A nanobody against an SRPBCC domain protein, edit by edit

The surface this nanobody covered combined an acidic stretch of helix, neighbouring strands, and loops bearing aromatic and other nonpolar side chains. It belonged to an SRPBCC domain-containing protein from a Leptospiraceae bacterium. All the structures and binding effects described here came from a prediction model, and none was measured in a laboratory.

Target sequence: MNRNLRFEKQFRRSPEEAYRWFSDPARLERWFFPVHWCVTNIVFEDRPGGRFEVHLRPANGGPYAQESSATMQSENIKHASNDGMSVLGRIREADYGKRLSFSWRWRGPMEHWPETMVQIDFERIDTGCLVIVNQGLFESAEQEEAHVQGWNEAFVHLKDEGVID

Starting nanobody: QVQLVESGGGLVQAGGSLRLSCAASGSILLIGAIGWYRQAPGKERELVAAIDRLSGGTYYADSVKGRFTISRDNAKNTVYLQMNSLKPEDTAVYYCAAQSMFSSKRYWGQGTQVTVSS

Here is the predicted structure of the unmutated complex.
């Protein structure tokens, strides 16, 4: 069964500023990651055919590090690069302040999930911008649910930045 | 939805061994790591051991290093905690917990009692 996700978020920014929050690597590094992961590098070549890459490593000590004060506090924290995961894709549409679309394929432990497409529309509204995110097609409910969880956690970071409601 | 069922608890003499099992079902591909917590009467719950589902990397609390071993059987979607050289201080309710791969959501089993007599 083919599945898609959709989010609508109100940005307190113009469509052009909202677009930069999705296309500027420096901005993306501040919010575009799920819980338990940190961004190590982002490539976003904002043009049709450009590269889209998000490279992640486990956050310091992994998902249980916050539970063990003795281990986490006593040593230098390090993560092997082979513990990471990545999203790779290509920009398909880059219509500044209006639409951004790109492919999305995992490398690393999630390589078995098929490629999806992300489309982000930016619509001017009285209070700023309505941002509409669509992603699909997902092959399974589990793939869809994982992406919904990841987006929701990323949006929490973006809310903490004061960018969305 | 993820469900976790623990088994293998019981009464054991100091110096003995027990093996706990945590069987996972439901949306198991969302699980990033599985861990064992314990809570003794009057104490805070503490993380004992964890295993990353994808890489197989492990973590142990200092109090159990060298005595406890966490392992997995991916074909059965089950995580084990082998507890050797048990001490009365290990007496607690042991809980299996699954951490979501991409969110702060955590799923808990109902717990299994481990009692170590002197």
């Amino acid at each position: 069964m083919n599945r898609n996700l959709r989010f609508e978020k109100q940005f307190r920014r113009s469509p052009e500023e909202a677009y930069r929050w999705f296309s500027d690597p420096a901005r993306l590094e501040r919010w575009f990651f799920p819980v338990h992961w940190c961004v190590t590098n982002i490539v976003f070549e904002d043009r049709p055919g450009g590269r889209f890459e998000v490279h992640l490593r486990p956050a310091n000590g992994g998902p249980y590090a916050q539970e063990s004060s003795a281990t986490m506090q006593s040593e230098n924290i390090k993560h092997a690069s082979n513990d990471g995961m990545s999203v790779l894709g290509r920009i398909r549409e880059a219509d500044y302040g209006k639409r951004l679309s790109f492919s999305w394929r995992w490398r690393g432990p999630m390589e078995h999930w098929p490629e999806t497409m992300v489309q982000i529309d930016f619509e001017r509204i009285d209070t700023g911008c309505l941002v509409i995110v669509n992603q699909g097609l997902f092959e399974s409910a589990e793939q869809e649910e994982a992406h919904v969880q990841g987006w929701n956690e990323a949006f929490v970071h973006l809310k903490d930045e004061g960018v969305i409601d | 939805q993820v469900q976790l069922v623990e088994s293998g608890g019981g009464l054991v003499q100091a110096g003995g061994s027990l093996r706990l099992s945590c069987a996972a079902s439901g949306s198991i591909l969302l699980i990033g790591a599985i861990g064992w917590y314990r809570q003794a009467p009057g104490k805070e719950r503490e993380l004992v051991a964890a295993i990353d589902r994808l890489s197989g990397g492990t973590y142990y609390a200092d109090s159990v290093k060298g005595r406890f071993t966490i392992s997995r059987d991916n074909a059965k979607n089950t995580v084990y905690l082998q507890m050797n050289s048990l001490k009365p201080e290990d007496t607690a309710v042991y809980y299996c917990a699954a951490q979501s791969m991409f969110s702060s959501k955590r799923y808990w089993g109902q717990g299994t009692q481990v009692t170590v007599s002197s």

Residues are numbered sequentially along each chain, without an antibody numbering scheme. In the starting model, the binder's CDR1 loop lay against the target helix near Glu142 and Ala146. CDR3 reached between that helix and the target's Trp37, Trp106 and Trp113, while residues from all three CDRs and the framework surrounded the target's Tyr64. At each step a script edited the best design so far, called the baseline, and the variant was compared with it.

Step 1. Y107D changed a CDR3 tyrosine that only grazed the target's Gln149. By the model, the variant was about as likely to bind as before, and the baseline stayed. Asp107 found no steady partner, and a few contacts elsewhere faded, including the hydrogen bond from the binder's Ser103 to the target's Gln149. The ring seemed to contribute little here.

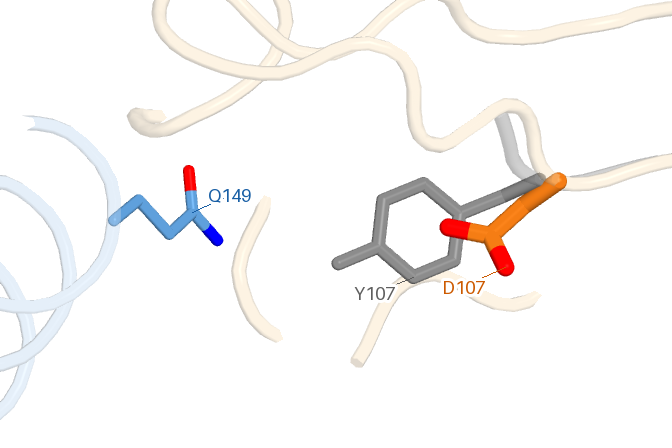
Y107D is shown near the target's Gln149, with the old side chain gray, the new one orange and target residues blue, as in all the close-ups. Only one of the repeated predictions is pictured each time, with dashes for its possible hydrogen bonds; the description keeps to bonds found in a majority of the models.

Step 2. F102L and R106Y came together in CDR3. Phe102 had nestled among the target's Pro34, Met85, Trp106, Trp113 and Ala146, with a backbone hydrogen bond to Val35, while Arg106 formed a salt bridge with the target's Glu67. The pair was computed to be unfavorable and was dropped. The model could not place the variant with confidence. Leucine may have underfilled the aromatic pocket, and tyrosine could not supply the charge for a salt bridge, but neither edit was tested alone.

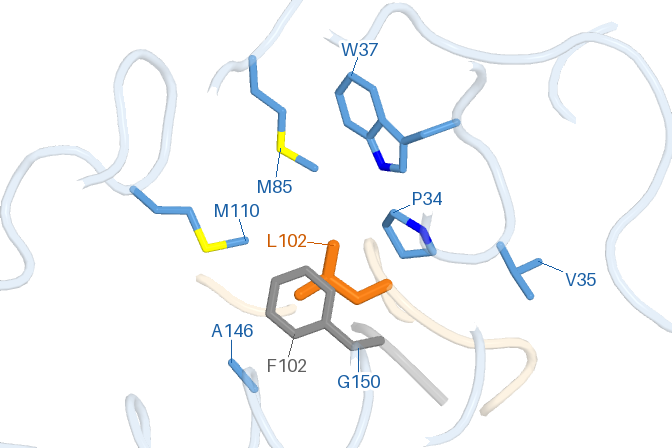
F102L is shown among the target's Pro34, Val35, Trp37, Met85, Met110 and Ala146.

Step 3. S103D altered a CDR3 serine that hydrogen-bonded to the target's Gln149, rested against Glu153 and bonded to His36 through its backbone. The model made this variant far less likely to bind, so it was discarded. No reliable pose emerged. A carboxylate this close to the target's Glu153 would probably be repelled, whereas a small neutral hydroxyl could fit and still bond.

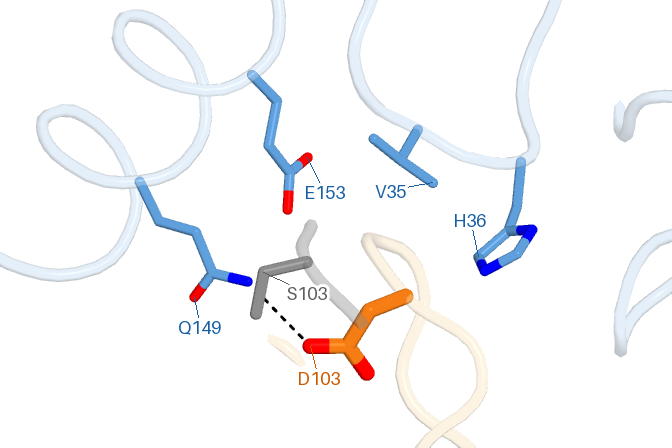
S103D is shown with the target's Val35, His36, Gln149 and Glu153.

Step 4. L54I and G57I both fell in CDR2, where Leu54 leaned on the target's Pro109 and Gly57 had no lasting contact. Together they were computed to be favorable, and both entered the baseline. Ile54 kept the target's Pro109 and added Trp37, while Ile57 reached Met72. The binder's Tyr37, Ala97 and Gln99 gave up contacts with the target's Tyr64. Broader nonpolar packing by CDR2 plausibly outweighed those losses, though the credit could not be divided between the edits.

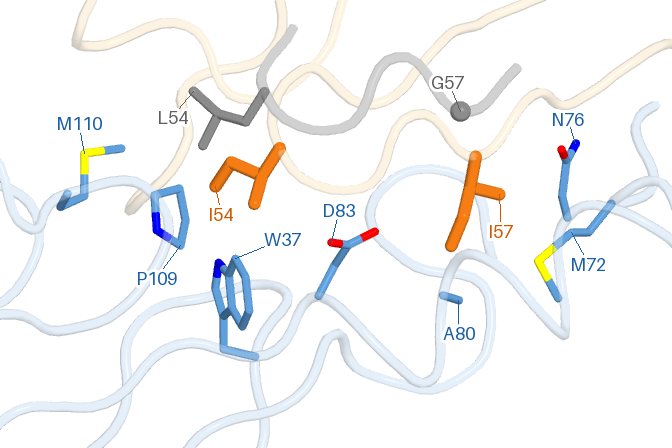
L54I and G57I are shown with the target's Trp37, Met72, Asp83 and Pro109.

Step 5. Y59S in CDR2 was paired with S104G in CDR3. Tyr59 had lain against the target's Tyr64 and Met72, and Ser104 by now only brushed Val35, His36 and Glu153. The combination was computed to be strongly unfavorable and was not kept. The variant had no trustworthy placement on the target. Losing a large ring from a nonpolar patch was a plausible cause, but glycine could also have loosened CDR3.

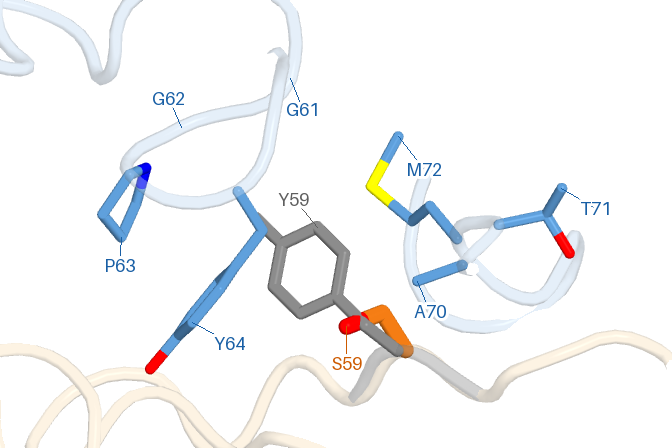
Y59S is shown near the target's Pro63, Tyr64 and Met72, with the variant laid onto the earlier design's pose.

Step 6. S27Q changed a CDR1 serine touching the target's Glu142, and A50R changed a CDR2 alanine touching Tyr64. The result was less likely to bind, by the model, and the baseline stood. Gln27 still met the target's Glu142, and Arg50 both packed on Tyr64 and hydrogen-bonded to its backbone. The binder's Leu47 and Tyr59 lost that tyrosine, however, and its Thr58 and Tyr59 picked up the target's Glu75 and Ser74, respectively. This suggested that the bulky arginine had displaced its neighbours, although a cost from Gln27 could not be excluded.

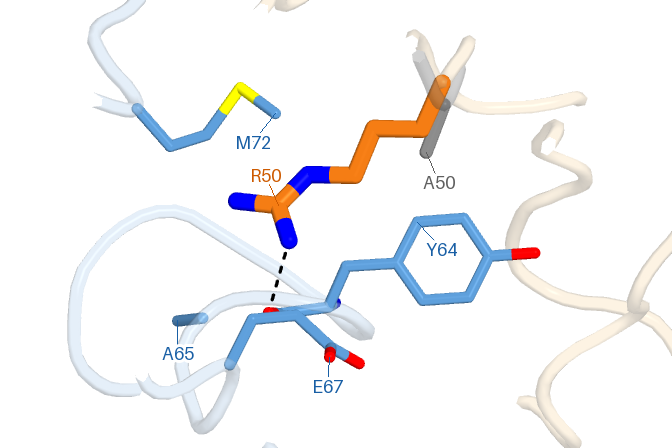
A50R is shown with the target's Tyr64, Ala65, Glu67 and Met72.

Step 7. Y107E returned to the CDR3 tyrosine at the fringe of the target's Gln149. The edit was computed to be roughly neutral and was not carried forward. Glu107 held no steady contact, and the bond between the binder's Ser103 and the target's Gln149 again disappeared. As in step 1, neither the ring nor that bond appeared essential.

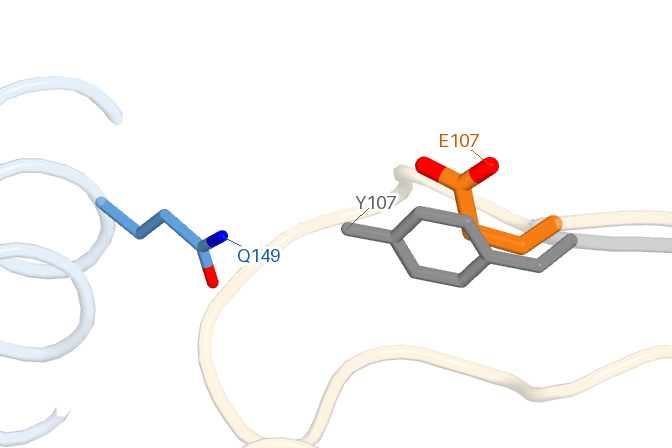
Y107E is shown beside the target's Gln149.

Step 8. L30R replaced a CDR1 leucine that sat on the target helix at Glu145 and Ala146. Binding became much less likely, by the model, and leucine stayed. The complex could not be modelled with confidence. Although the nearby glutamates might seem to invite arginine, leucine probably served to cover the alanine and the nonpolar stem of Glu145, a snug site poorly suited to a long, charged group.

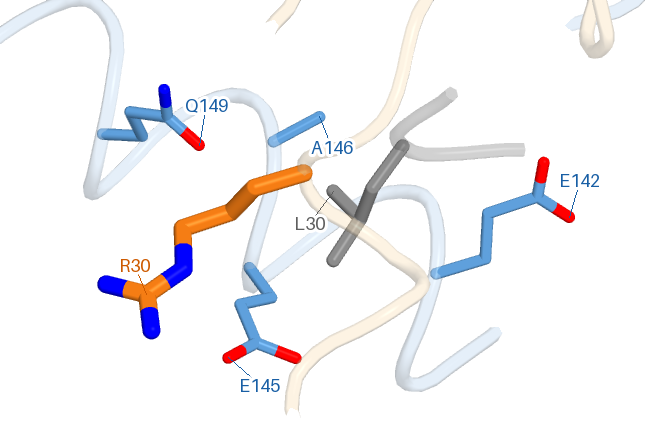
L30R is shown against the target's Glu142, Glu145, Ala146 and Gln149.

Step 9. S100Q lengthened a CDR3 residue whose serine hydrogen-bonded to the target's Gln149. The change was computed to be unfavorable and was set aside. Gln100 merely skimmed the target's His36 and Gln149, and the binder's Ser103 lost its bond to Gln149 and its packing on Glu153. New contacts arose with the target's Pro63 and Glu75 but apparently did not compensate. Glutamine can form hydrogen bonds too, so its length was the likelier problem.

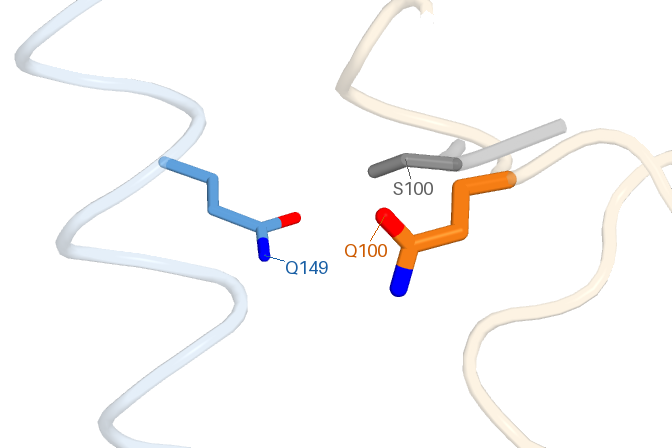
S100Q is shown next to the target's Gln149.

Step 10. S55G removed the side chain of a CDR2 serine that scarcely reached the target's Asp83. By the model, the variant was far less likely to bind, and it was rejected. Its position on the target was left uncertain. So faint a contact did not explain the result, though glycine may have made the loop carrying the binder's Ile54 and Ile57 too flexible.

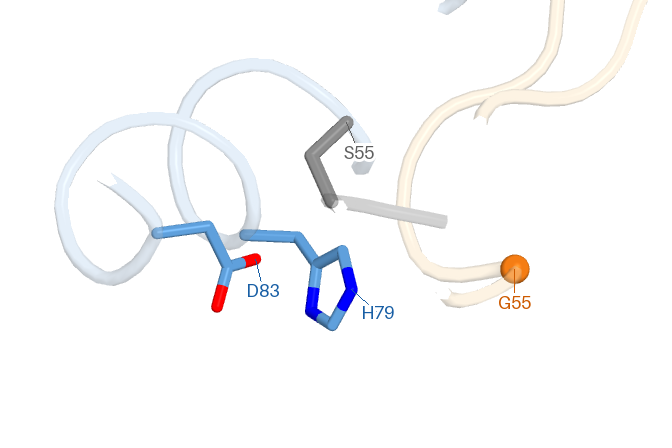
S55G is shown near the target's His79 and Asp83, with the variant laid onto the earlier design's pose.

Step 11. T58S trimmed a methyl group from a CDR2 threonine that hydrogen-bonded to the target's Asn76. The computed likelihood of binding was essentially unchanged, and threonine remained. Ser58 instead paired its backbone with that of the target's Gln73. Such a bond needs no particular side chain, which may be why either small hydroxyl residue served.

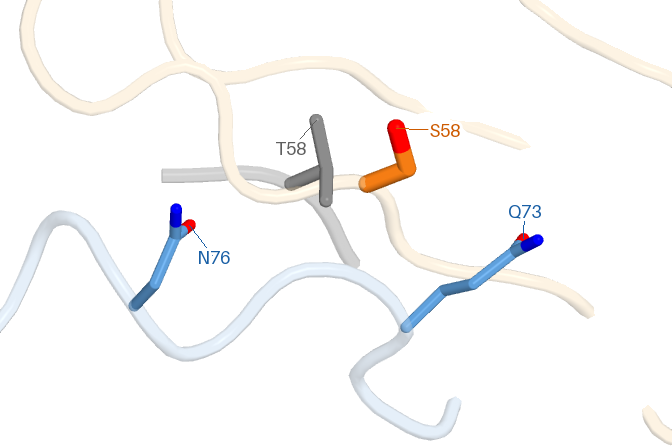
T58S is shown with the target's Gln73 and Asn76.

Step 12. L29S changed a CDR1 leucine that rested on the target's Glu142 and bonded to it through the backbone. This variant was more likely to bind, by the model, and became the baseline. Ser29 kept those contacts, added hydrogen bonds to the target's Glu142 and His112, and packed against Met110 and Trp113. The binder's Phe102 also gained contact with the target's Met110. The smaller residue probably let CDR1 settle closer while offering a hydroxyl to polar neighbours.

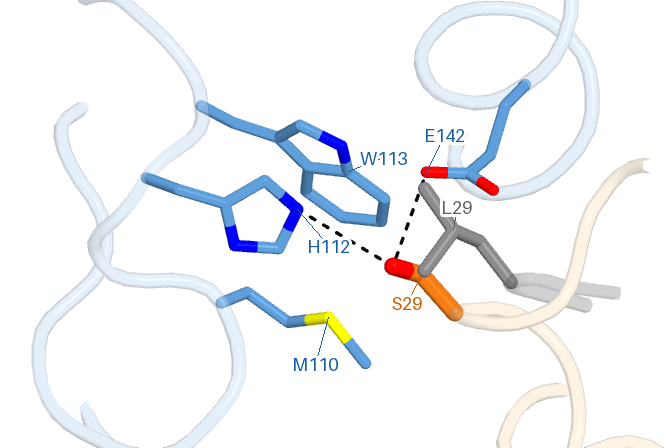
L29S is shown among the target's Met110, His112, Trp113 and Glu142.

Step 13. S27Y put an aromatic ring in place of the CDR1 serine touching the target's Glu142. It was computed to be favorable and joined the baseline. Tyr27 spread across the target's Ala141, Glu142 and Glu145. Some contacts elsewhere lapsed, including those of the binder's Gln99 with the target's His36 and of Phe102 with Pro34. The gain likely came from a broad ring covering helix surface that serine could not reach.

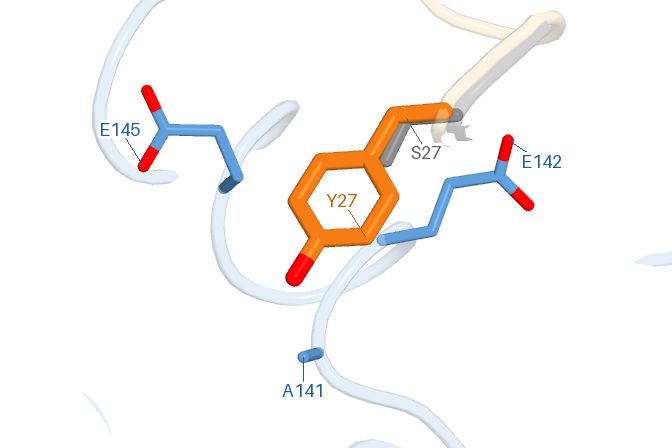
S27Y is shown against the target's Ala141, Glu142 and Glu145.

Step 14. I28T altered a CDR1 isoleucine whose backbone hydrogen-bonded to the target's Glu142. The model found binding about equally likely, so isoleucine was retained. Thr28 made the same bond, suggesting that the main chain did the work at this position.

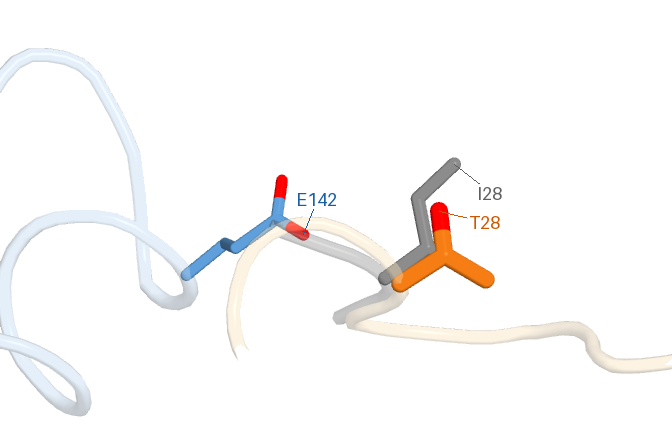
I28T is shown beside the target's Glu142.

Step 15. Y27R exchanged the CDR1 ring lying over the target's Ala141, Glu142 and Glu145 for a positive side chain. The exchange was computed to be highly unfavorable, and tyrosine stayed. Arg27 still packed on the target's Ala141 and Glu142 and even formed a salt bridge with Glu145. In CDR3, Met101 lost its packing on the target's Trp37 and Tyr107 lost a bond to Gln149, while Phe102 regained Pro34 and Met85. These shifts did not fully explain so large a drop, but an exposed salt bridge may have been a poor substitute for a flat, rigid ring.

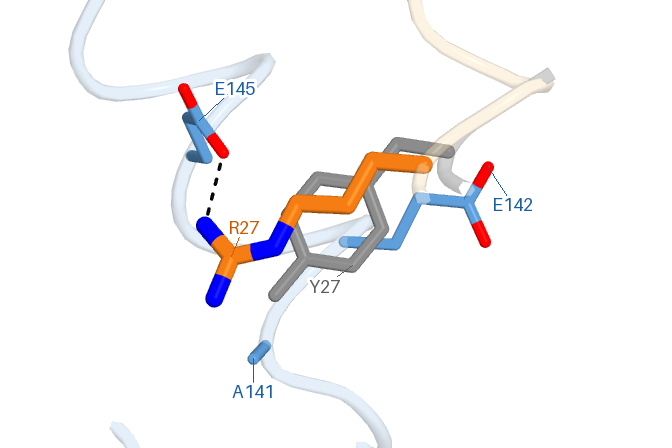
Y27R is shown with the target's Ala141, Glu142 and Glu145.

Step 16. G35D added an acidic side chain at a CDR1 glycine that lightly touched the target's Tyr64. The model judged the variant less likely to bind, and it was not adopted. Asp35 packed on Tyr64 and hydrogen-bonded to it, but the binder's Gln99 lost the target's Pro63, and Ser103 lost Glu153. Burying a charge and crowding the tyrosine probably cost more than the new bond returned.

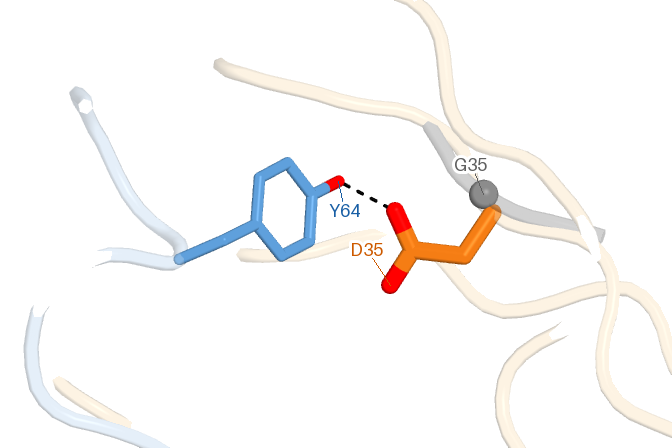
G35D is shown next to the target's Tyr64.

The best design overall came from step 13 and carried S27Y, L29S, L54I and G57I. By the model, it was far more likely to bind than the starting nanobody, and its interface was predicted with confidence.

Final nanobody: QVQLVESGGGLVQAGGSLRLSCAASGYISLIGAIGWYRQAPGKERELVAAIDRISGITYYADSVKGRFTISRDNAKNTVYLQMNSLKPEDTAVYYCAAQSMFSSKRYWGQGTQVTVSS

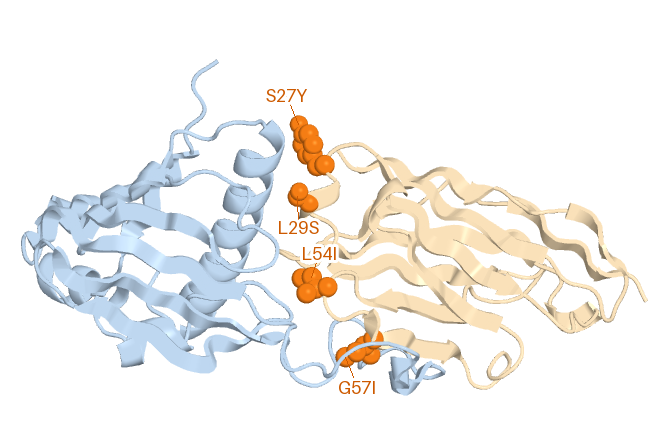
The whole final complex is shown with the target pale blue, the binder pale orange and the side chains that differ from the start as orange spheres.

Along the target helix, the predictions favored an aromatic ring at binder position 27, a small hydroxyl at 29 and nonpolar leucine at 30. In CDR3, they favored keeping small, neutral serines at 100 and 103, facing the target's Gln149. The binder's Phe102 in the tryptophan-lined pocket and Arg106 opposite the target's Glu67 also appeared worth keeping, although they were only changed together.

In CDR2, the predictions favored the isoleucine pair at 54 and 57, against the target's Pro109 and Met72, and serine over glycine at 55. Around the target's Tyr64 they favored glycine at binder position 35 and, on evidence from paired edits, alanine at 50 and tyrosine at 59. Binder positions 28, 58 and 107 tolerated the substitutions tried.

The main things to avoid were an acid at binder position 103, added bulk or charge beside the target's Tyr64, and arginine at binder position 27 or 30. Even on this acidic helix, the predictions favored a close fit over an opposite charge.